# An antibody Fv against a HEAT repeat protein

The surface this antibody covers is mostly helical, with short stretches of loop alongside. It belongs to a HEAT repeat domain-containing protein from Enterobacterales.

Target sequence: MSTTAISRLVDLTRDTNNDVKTAAIYALGESGYKTTATISRLTDLTRDINNDVKIAAIKALGRILRPDTATH

Starting design: VH: QVQLVQSGAEVKKPGASVKVSCKASGYTSNTYLMNWMRQAPGQGLEWMGWIIVPLRVTKYADKFQGRVTFTLDTSISTAYMELSRLRSDDTAVYYCARLDLPTGRGLQYWGQGTLVTVSS VL: DVVMTQSPLSLPVTLGQPASISCRSSQSLLDPEGDNFLHWYLQKPGQSPQLLIYKASNRASGVPDRFSGSGSGTDFTLKISRVEAEDVGVYYCMQTLSLLFTFGQGTKLEIK

Structure prediction before any mutation:
Amino acid sequence: MSTTAISRLVDLTRDTNNDVKTAAIYALGESGYKTTATISRLTDLTRDINNDVKIAAIKALGRILRPDTATH
Amino acid sequence: QVQLVQSGAEVKKPGASVKVSCKASGYTSNTYLMNWMRQAPGQGLEWMGWIIVPLRVTKYADKFQGRVTFTLDTSISTAYMELSRLRSDDTAVYYCARLDLPTGRGLQYWGQGTLVTVSS
Amino acid sequence: DVVMTQSPLSLPVTLGQPASISCRSSQSLLDPEGDNFLHWYLQKPGQSPQLLIYKASNRASGVPDRFSGSGSGTDFTLKISRVEAEDVGVYYCMQTLSLLFTFGQGTKLEIK
């Protein structure tokens, strides 16, 4: 995924509409872009007052931090 | 004002384990990475991994995967690094250092270091 | 892994003269929001490392303005406009863009 697309998703996590925020959070978790900035943004969103946003952030954070599967 | 105080120097034999503590003082509501580094005599800094405080999620450098474990005791604001199956080339000063995730401003706060000597 | 390469590894300098240290990364350290996740540290003899520059160009609190950082992407530079005796030590660059952080090898600055 391009840096432009990732930047757009991060911006959308700041949208005032909670459905848009939630969709952006899930997309960011699926993006495979695993950086300290991504973790920082998702960690902040786990403190959101909206429960759907919180749940999405927790799930996306878990997905990004999941260890790579050991090869066998 | 964040301060990190590490446990004292240790002397170990090959094959043993060592557990170094890093106690944080000062108040913060931020989520942060507690990082662990080491520095062998006359050598550069080597990153060992981090743990997310308070989430307890860890990331280890490949070199240490399987030998190192990071843990937290949040009741006493203390992070731990345990290194097992010690060998002589594990002789080093071990540092904890904190990176605050909201700011992402690098390793702002460092412990004083803990010398671990591994000798037969 | 992101490889960080410093040059020079040894930097003898005359007091009062400028010094420059290069750090190159094997991958871009620029994030989508325009920040470079490259930091500089000084380890003075017998001390823990201390943060000098964060995110390529920002001086940490208490760091004198004779220290400056520049660069973006893969090429970064730390400059000291006039070296003082207390600047002796080993300088490290470090990347924190990747989840697996890496240091450069270090540059030992000495007064000649």
């Amino acid at each position: 995924m391009s840096t432009t697309a990732i930047s757009r998703l991060v911006d959308l996590t700041r949208d005032t509409n909670n459905d848009v925020k939630t969709a952006a959070i899930y997309a960011l978790g699926e993006s495979g872009y695993k950086t300290t900035a991504t973790i920082s943004r998702l960690t902040d969103l786990t403190r959101d007052i909206n429960n759907d946003v919180k749940i999405a952030a927790i799930k996306a954070l878990g997905r990004i931090l999941r260890p790579d599967t050991a090869t066998h | 004002q964040v301060q990190l105080v590490q446990s004292g120097a240790e002397v170990k034999k090959p094959g043993a384990s060592v557990k170094v503590s890093c106690k944080a003082s000062g108040y913060t509501s931020n989520t942060y990475l507690m990082n662990w580094m080491r520095q062998a005599p006359g050598q550069g800094l080597e990153w060992m991994g981090w743990i997310i405080v308070p989430l307890r999620v860890t990331k280890y450098a490949d070199k240490f995967q399987g030998r190192v474990t990071f843990t937290l005791d949040t009741s006493i604001s203390t992070a731990y690094m345990e290194l097992s199956r010690l060998r002589s080339d594990d002789t080093a000063v071990y540092y904890c250092a904190r990176l605050d995730l909201p700011t992402g401003r690098g390793l702002q706060y460092w412990g004083q270091g803990t010398l671990v000597t591994v000798s037969s | 892994d992101v490889v960080m390469t410093q040059s020079p590894l040894s930097l003898p300098v005359t007091l009062g003269q400028p010094a420059s240290i290069s750090c190159r990364s094997s991958q871009s350290l620029l994030d989508p929001e325009g920040d470079n996740f490259l930091h500089w540290y000084l380890q003075k003899p017998g001390q823990s490392p201390q943060l000098l520059i964060y995110k390529a160009s920002n001086r940490a609190s208490g760091v004198p303005d004779r220290f400056s950082g520049s660069g973006s992407g893969t090429d970064f530079t730390l400059k000291i406009s006039r070296v003082e005796a207390e600047d002796v030590g080993v300088y490290y660059c470090m990347q924190t863009l990747s989840l697996l952080f890496t240091f450069g090898q270090g540059t030992k600055l000495e007064i000649k």

All structures and shifts in binding are computational predictions, unconfirmed by measurement. Each candidate is made from the baseline, the best design so far, and compared with it. Numbering is sequential along each chain. Binder residues are marked VH or VL, and unmarked residues are the target's.

## Candidate 1

Problem: What's the likely effect of VL L97D/L99I?

Solution: Likely a loss in binding. CDR-L3 trades one leucine for an acid and another for its beta-branched isomer. Neither the start nor this candidate has a reliable pose, so contacts cannot explain the loss.

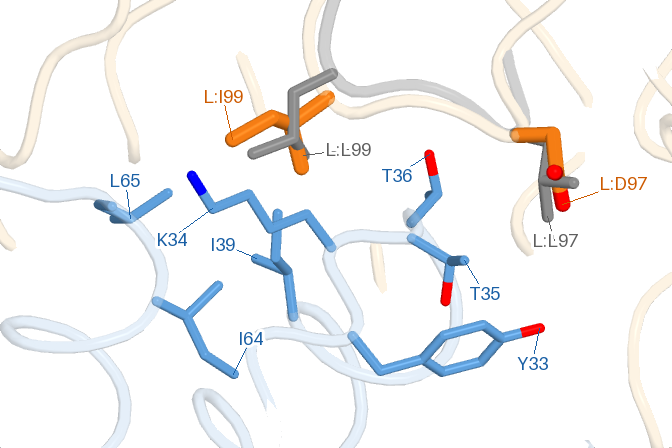
VL L97D/L99I near target Thr35, Thr36 and Ile39, with old side chains gray, new ones orange and target residues blue. The close-ups each come from a single predicted structure, whose polar contacts are dashed; a bond that most other predictions lack is treated as absent in the text.

## Candidate 2

Problem: How would VH S29E/VL L99E change engagement with the target?

Solution: It is predicted to weaken engagement. CDR-H1 and CDR-L3 each gain a negative charge, but what those charges face is uncertain.

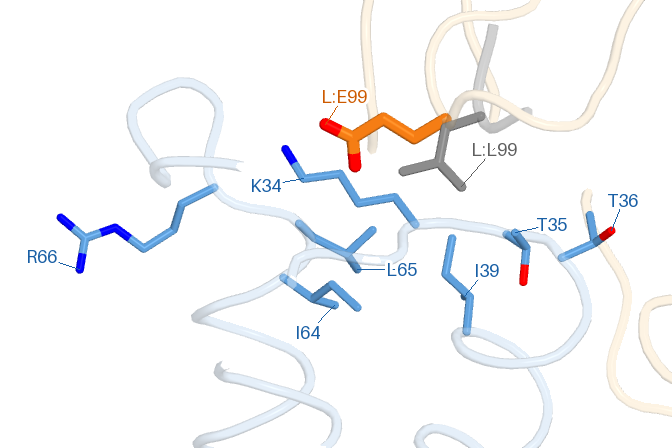
VL L99E near target Lys34, Thr35 and Ile39.

## Candidate 3

Problem: Does VH T31L/VL L97N give the target a stronger partner than the baseline?

Solution: No, a weaker one is predicted. CDR-H1 becomes more hydrophobic and CDR-L3 more polar, with no dependable pose to interpret.

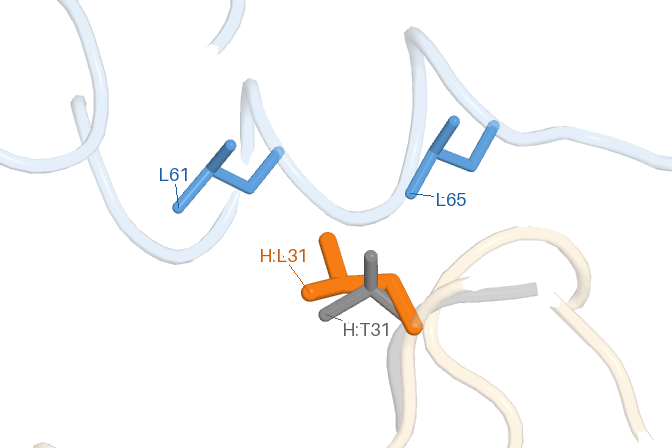
An overlay of VH T31L near target Leu61 and Leu65.

## Candidate 4

Problem: Does VL L99K/F101I do anything to binding?

Solution: Yes, it is expected to weaken it. CDR-L3 gains a positive charge and loses an aromatic ring, and the binder's placement stays unresolved.

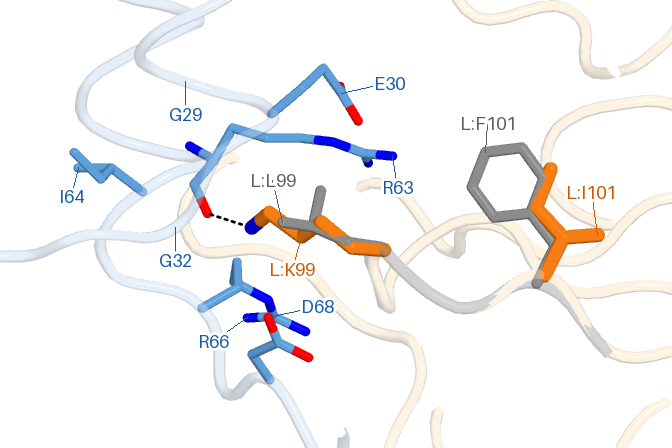
An overlay of VL L99K/F101I near target Glu30, Arg63 and Ile64.

## Candidate 5

Problem: What's the likely effect of VL L30W/T96V?

Solution: Likely a loss in binding. A bulky ring enters CDR-L1 and a hydroxyl leaves CDR-L3, but the structure is too uncertain to say which matters.

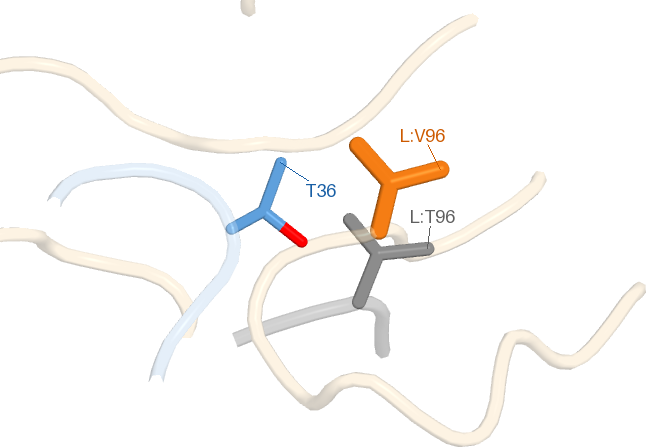
VL T96V near target Thr36.

## Candidate 6

Problem: How would VL L30V/P32K change engagement?

Solution: Modelled engagement weakens, and the start remains the baseline. In CDR-L1, a leucine shrinks and a rigid proline becomes a flexible lysine, again without trustworthy contacts.

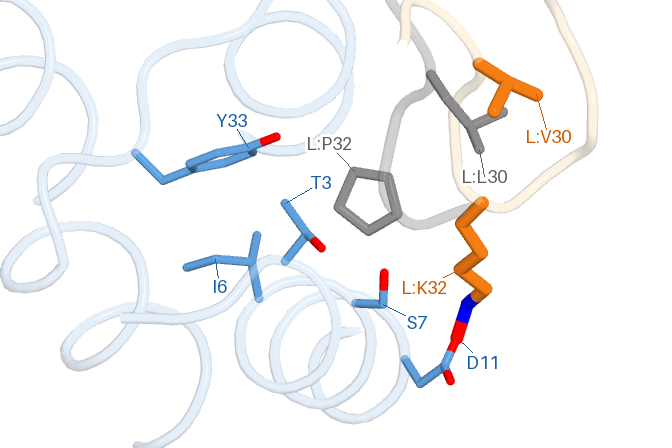
VL L30V/P32K near target Ile6, Ser7 and Tyr33.

## Candidate 7

Problem: Does VH I52F/G104L make a stronger partner?

Solution: Yes, a far stronger one is predicted, and it becomes the baseline. A well-defined pose now appears. VH Phe52 in CDR-H2 rests against the hydrophobic Ile39, Leu61 and Leu65. In CDR-H3, where glycine offered no side chain, VH Leu104 covers Thr36, Ala37 and Ser40. Burying these helical surfaces plausibly anchors the binder, though neither change can be credited alone.

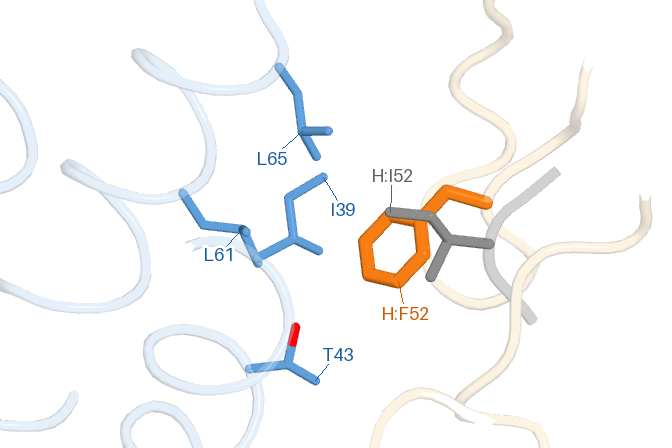
VH I52F near target Ile39, Leu61 and Leu65.

## Candidate 8

Problem: Does VH L55Y/VL L97G/VL L99V affect binding at all?

Solution: Yes, it weakens predicted binding. VH Tyr55 loses the leucine's contact with Leu61. VL Gly97 keeps its backbone hydrogen bond to Thr36 but lets go of Thr35. VL Val99 reaches only Thr35, whereas leucine also met Lys34, Thr36 and Ile39. Elsewhere, VH Thr31 loses its hydrogen bond to Arg47 and VL Phe101 leaves Thr36. These losses probably outweigh a new backbone hydrogen bond from VL Ser98 to Thr36.

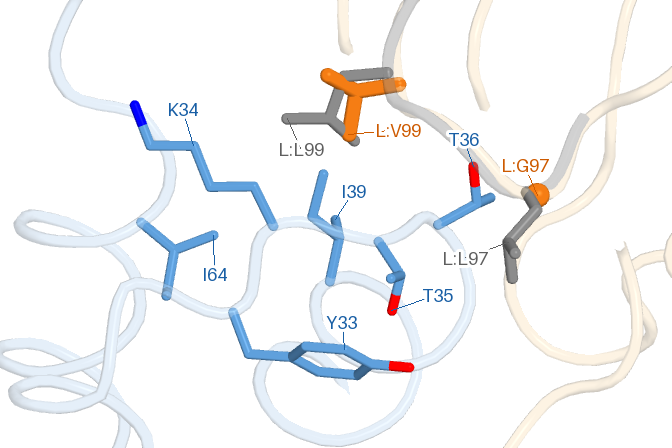
VL L97G/L99V near target Lys34, Thr35, Thr36 and Ile39.

## Candidate 9

Problem: What's the likely effect of VH L104Y/VL E33Q?

Solution: Likely a large loss in binding, and the pose becomes unreliable. Tyrosine may be too bulky for the place VH Leu104 fills beside Ala37 and Ser40. VL Glu33 lies against Val10 and forms a salt bridge with Arg14, which neutral glutamine cannot reproduce. Either change could be responsible.

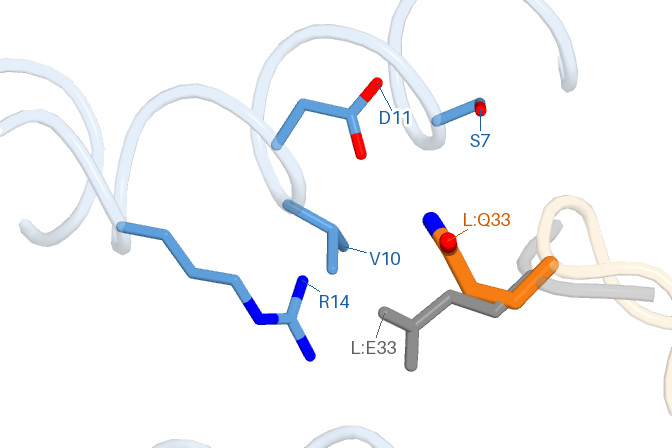
An overlay of VL E33Q near target Val10, Asp11 and Arg14.

## Candidate 10

Problem: How would VH T31L/VH L104I/VL P32L change engagement?

Solution: It is predicted to weaken engagement. VH Leu31 replaces a hydrogen bond to Arg47 with packing against Thr43 and Arg47. VH Ile104 misses Ala37, which VL Asp31 now touches. VL Leu32 retains proline's packing but loses the backbone hydrogen bond to Ser7. The added hydrophobic contact may not repay the lost polar bonds.

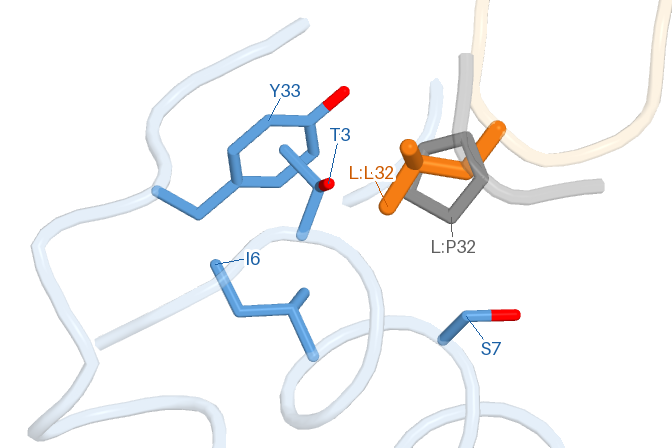
VL P32L near target Ile6, Ser7 and Tyr33.

## Candidate 11

Problem: Is VH N30D/VL S98R a stronger partner than the baseline?

Solution: No, it is predicted to be about equivalent, so the baseline stays. VH Asp30 turns a glancing contact with Arg47 into a salt bridge. VL Arg98 only brushes the loop around Lys34, much as serine does. The contacts do not explain why the bridge brings no net gain.

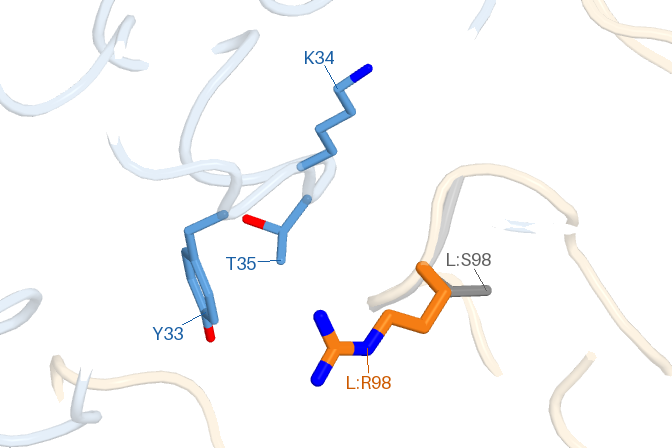
VL S98R near target Tyr33, Lys34 and Thr35.

## Candidate 12

Problem: Does VH L104F/VL L99Y do anything to binding?

Solution: Yes, computed binding falls sharply and no clear pose remains. Both baseline leucines meet Thr36, with VH Leu104 extending to Ser40 and VL Leu99 to Ile39. Larger, flat rings may not fit one or both sites.

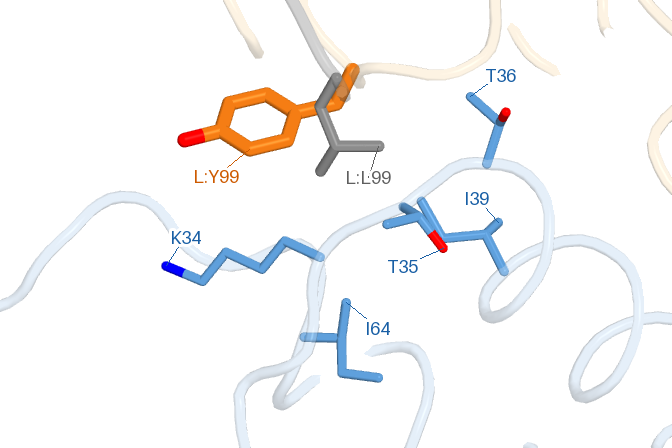
VL L99Y near target Lys34, Thr36 and Ile39.

## Candidate 13

Problem: What's the likely effect of VH L101H/VL L99S?

Solution: Likely a large loss in binding, with the placement left in doubt. VH Leu101 lies against Ser40 and hydrogen-bonds to it through the backbone, while VL Leu99 links the Lys34 loop to Ile39. Polar replacements probably give up useful packing.

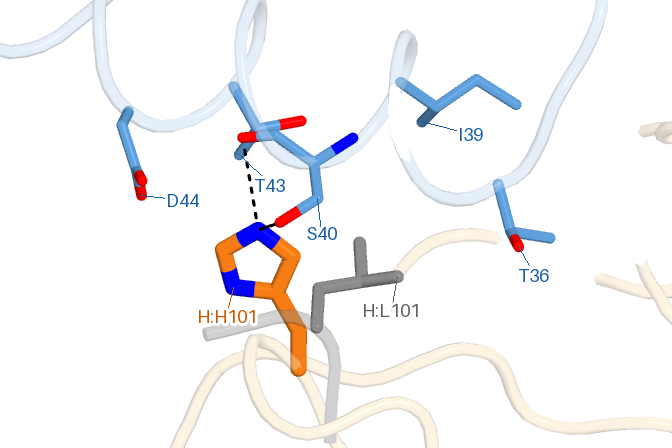
VH L101H near target Ser40, Thr43 and Asp44.

## Candidate 14

Problem: How would VH W50Y/VL P32M/VL T96H change engagement?

Solution: Predicted engagement weakens greatly, and the new contacts cannot be trusted. In the baseline, VH Trp50 grazes Ile39 and Leu65, VL Pro32 sits against Ile6, Ser7 and Tyr33, and VL Thr96 makes a backbone hydrogen bond to Thr36. Disturbed VL loop shapes are one possible cause.

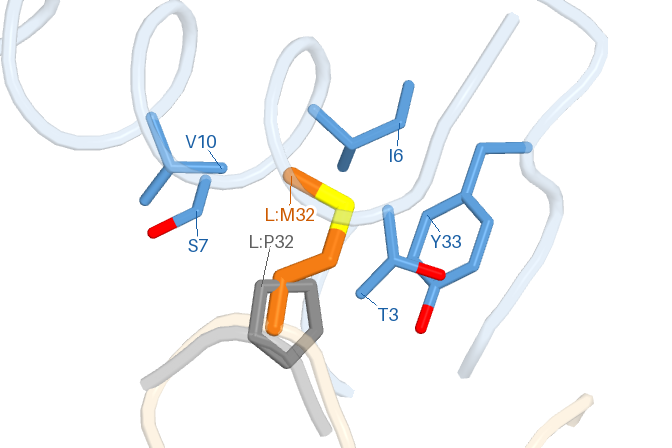
An overlay of VL P32M near target Ile6, Ser7 and Tyr33.

## Candidate 15

Problem: Does VH N30Y/W50R/L55I give the target a stronger partner?

Solution: No, a far weaker one is expected, with no settled pose. VH Asn30 only skims Arg47 in the baseline, whereas VH Trp50 and VH Leu55 face the patch formed by Ile39, Leu61 and Leu65. Placing a charged arginine beside that hydrophobic surface may be costly, though it is not tested alone.

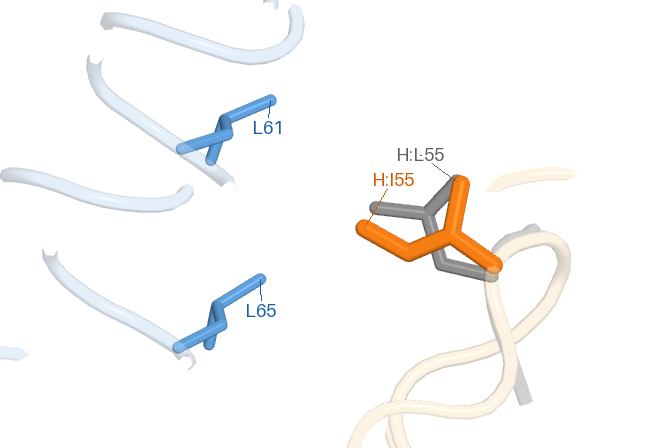
VH L55I near target Leu61 and Leu65.

## Candidate 16

Problem: Does VL L97F/F101Y affect binding at all?

Solution: Yes, it strengthens predicted binding and becomes the baseline. VL Phe97 preserves the leucine's Thr35 packing and backbone bond with Thr36. VL Tyr101 hydrogen-bonds to Thr36, which phenylalanine could only lean on, and VL Ser98 adds a backbone bond there. VH Leu104 and VL Leu99 lose touch with Thr36, while VH Trp50 gains packing against Ile39 and VH Phe52 against Thr43. Giving the polar Thr36 more hydrogen-bond partners may explain the gain.

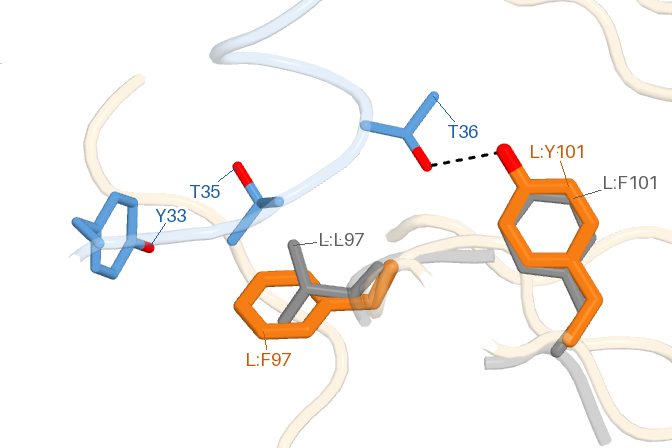
VL L97F/F101Y near target Tyr33, Thr35 and Thr36.

## Candidate 17

Problem: What's the likely effect of VL P32V/L100P?

Solution: Likely a loss in binding. VL Val32 adds contact with Ile6 and a backbone hydrogen bond to Tyr33, which also bonds with VL Asp31. However, VL Ser98 loses its bond to Thr36, VH Phe52 leaves Thr43 and VH Leu55 leaves Leu61. Neither residue at VL position 100 holds a steady target contact, so proline may act indirectly by bending CDR-L3.

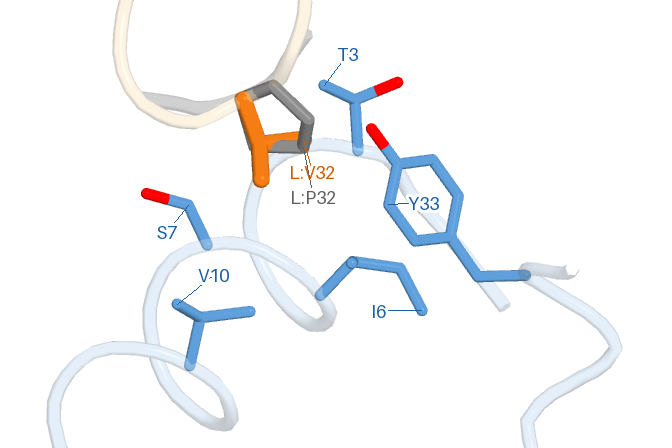
VL P32V near target Ile6, Ser7 and Tyr33.

## Candidate 18

Problem: How would VH N30D/VH F52N/VL P32V change engagement?

Solution: It is predicted to strengthen engagement, and all three changes are kept. VH Asp30 forms a salt bridge with Arg47, where asparagine had no lasting contact. VH Asn52 exchanges phenylalanine's broad packing for a hydrogen bond to Thr43. VL Val32 extends proline's contacts with Ser7 and Tyr33 to Thr3 and Ile6, and both its backbone and VL Asp31 bond with Tyr33.

VH Leu55 moves from Leu61 to Thr43, which VH Leu101 also reaches, while VH Trp50 leaves Ile39. The new contacts seem to outweigh the lost hydrophobic ones. VH N30D and VL P32V each appear earlier without a net gain, so their value may depend on the accompanying changes.

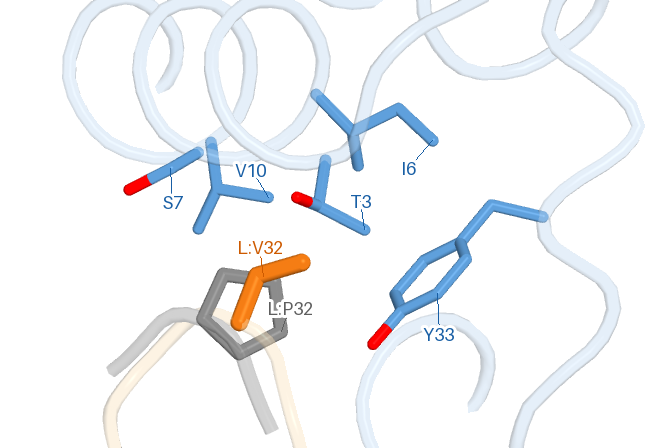
VL P32V near target Thr3, Ile6, Ser7 and Tyr33.

## What this target wants from a binder

Candidate 18 is the best overall and is predicted to bind far better than the start. It carries VH N30D/I52N/G104L and VL P32V/L97F/F101Y.

Final design: VH: QVQLVQSGAEVKKPGASVKVSCKASGYTSDTYLMNWMRQAPGQGLEWMGWINVPLRVTKYADKFQGRVTFTLDTSISTAYMELSRLRSDDTAVYYCARLDLPTLRGLQYWGQGTLVTVSS VL: DVVMTQSPLSLPVTLGQPASISCRSSQSLLDVEGDNFLHWYLQKPGQSPQLLIYKASNRASGVPDRFSGSGSGTDFTLKISRVEAEDVGVYYCMQTFSLLYTFGQGTKLEIK

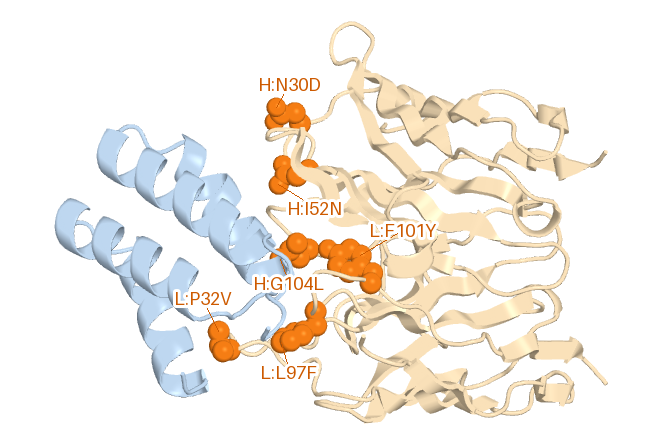
The final complex, with the target pale blue, the binder pale orange and side chains that differ from the start as orange spheres.

Because every candidate combines changes, preferences at single positions are inferences. Around Thr36, the predictions favor hydrogen bonds from VL Tyr101 and the backbone of VL positions 96 to 98. Hydrophobic side chains flank these bonds: VL Phe97 against Tyr33 and Thr35, VL Leu99 against Lys34, Thr35 and Ile39, and VH Leu101 and VH Leu104 around Ser40.

Farther along that helix, they favor polar partners, with VH Asn52 for Thr43, and VH Asp30 and VH Thr31 for Arg47. Phenylalanine at VH position 52 also supports a defined pose, through hydrophobic packing. In CDR-L1, they favor a compact nonpolar residue at VL position 32 and an acid at VL position 33, facing Arg14.

The predictions disfavor candidates that replace VL Leu99, put an aromatic ring at VH position 104, replace VH Trp50 or VH Leu101, or introduce proline at VL position 100.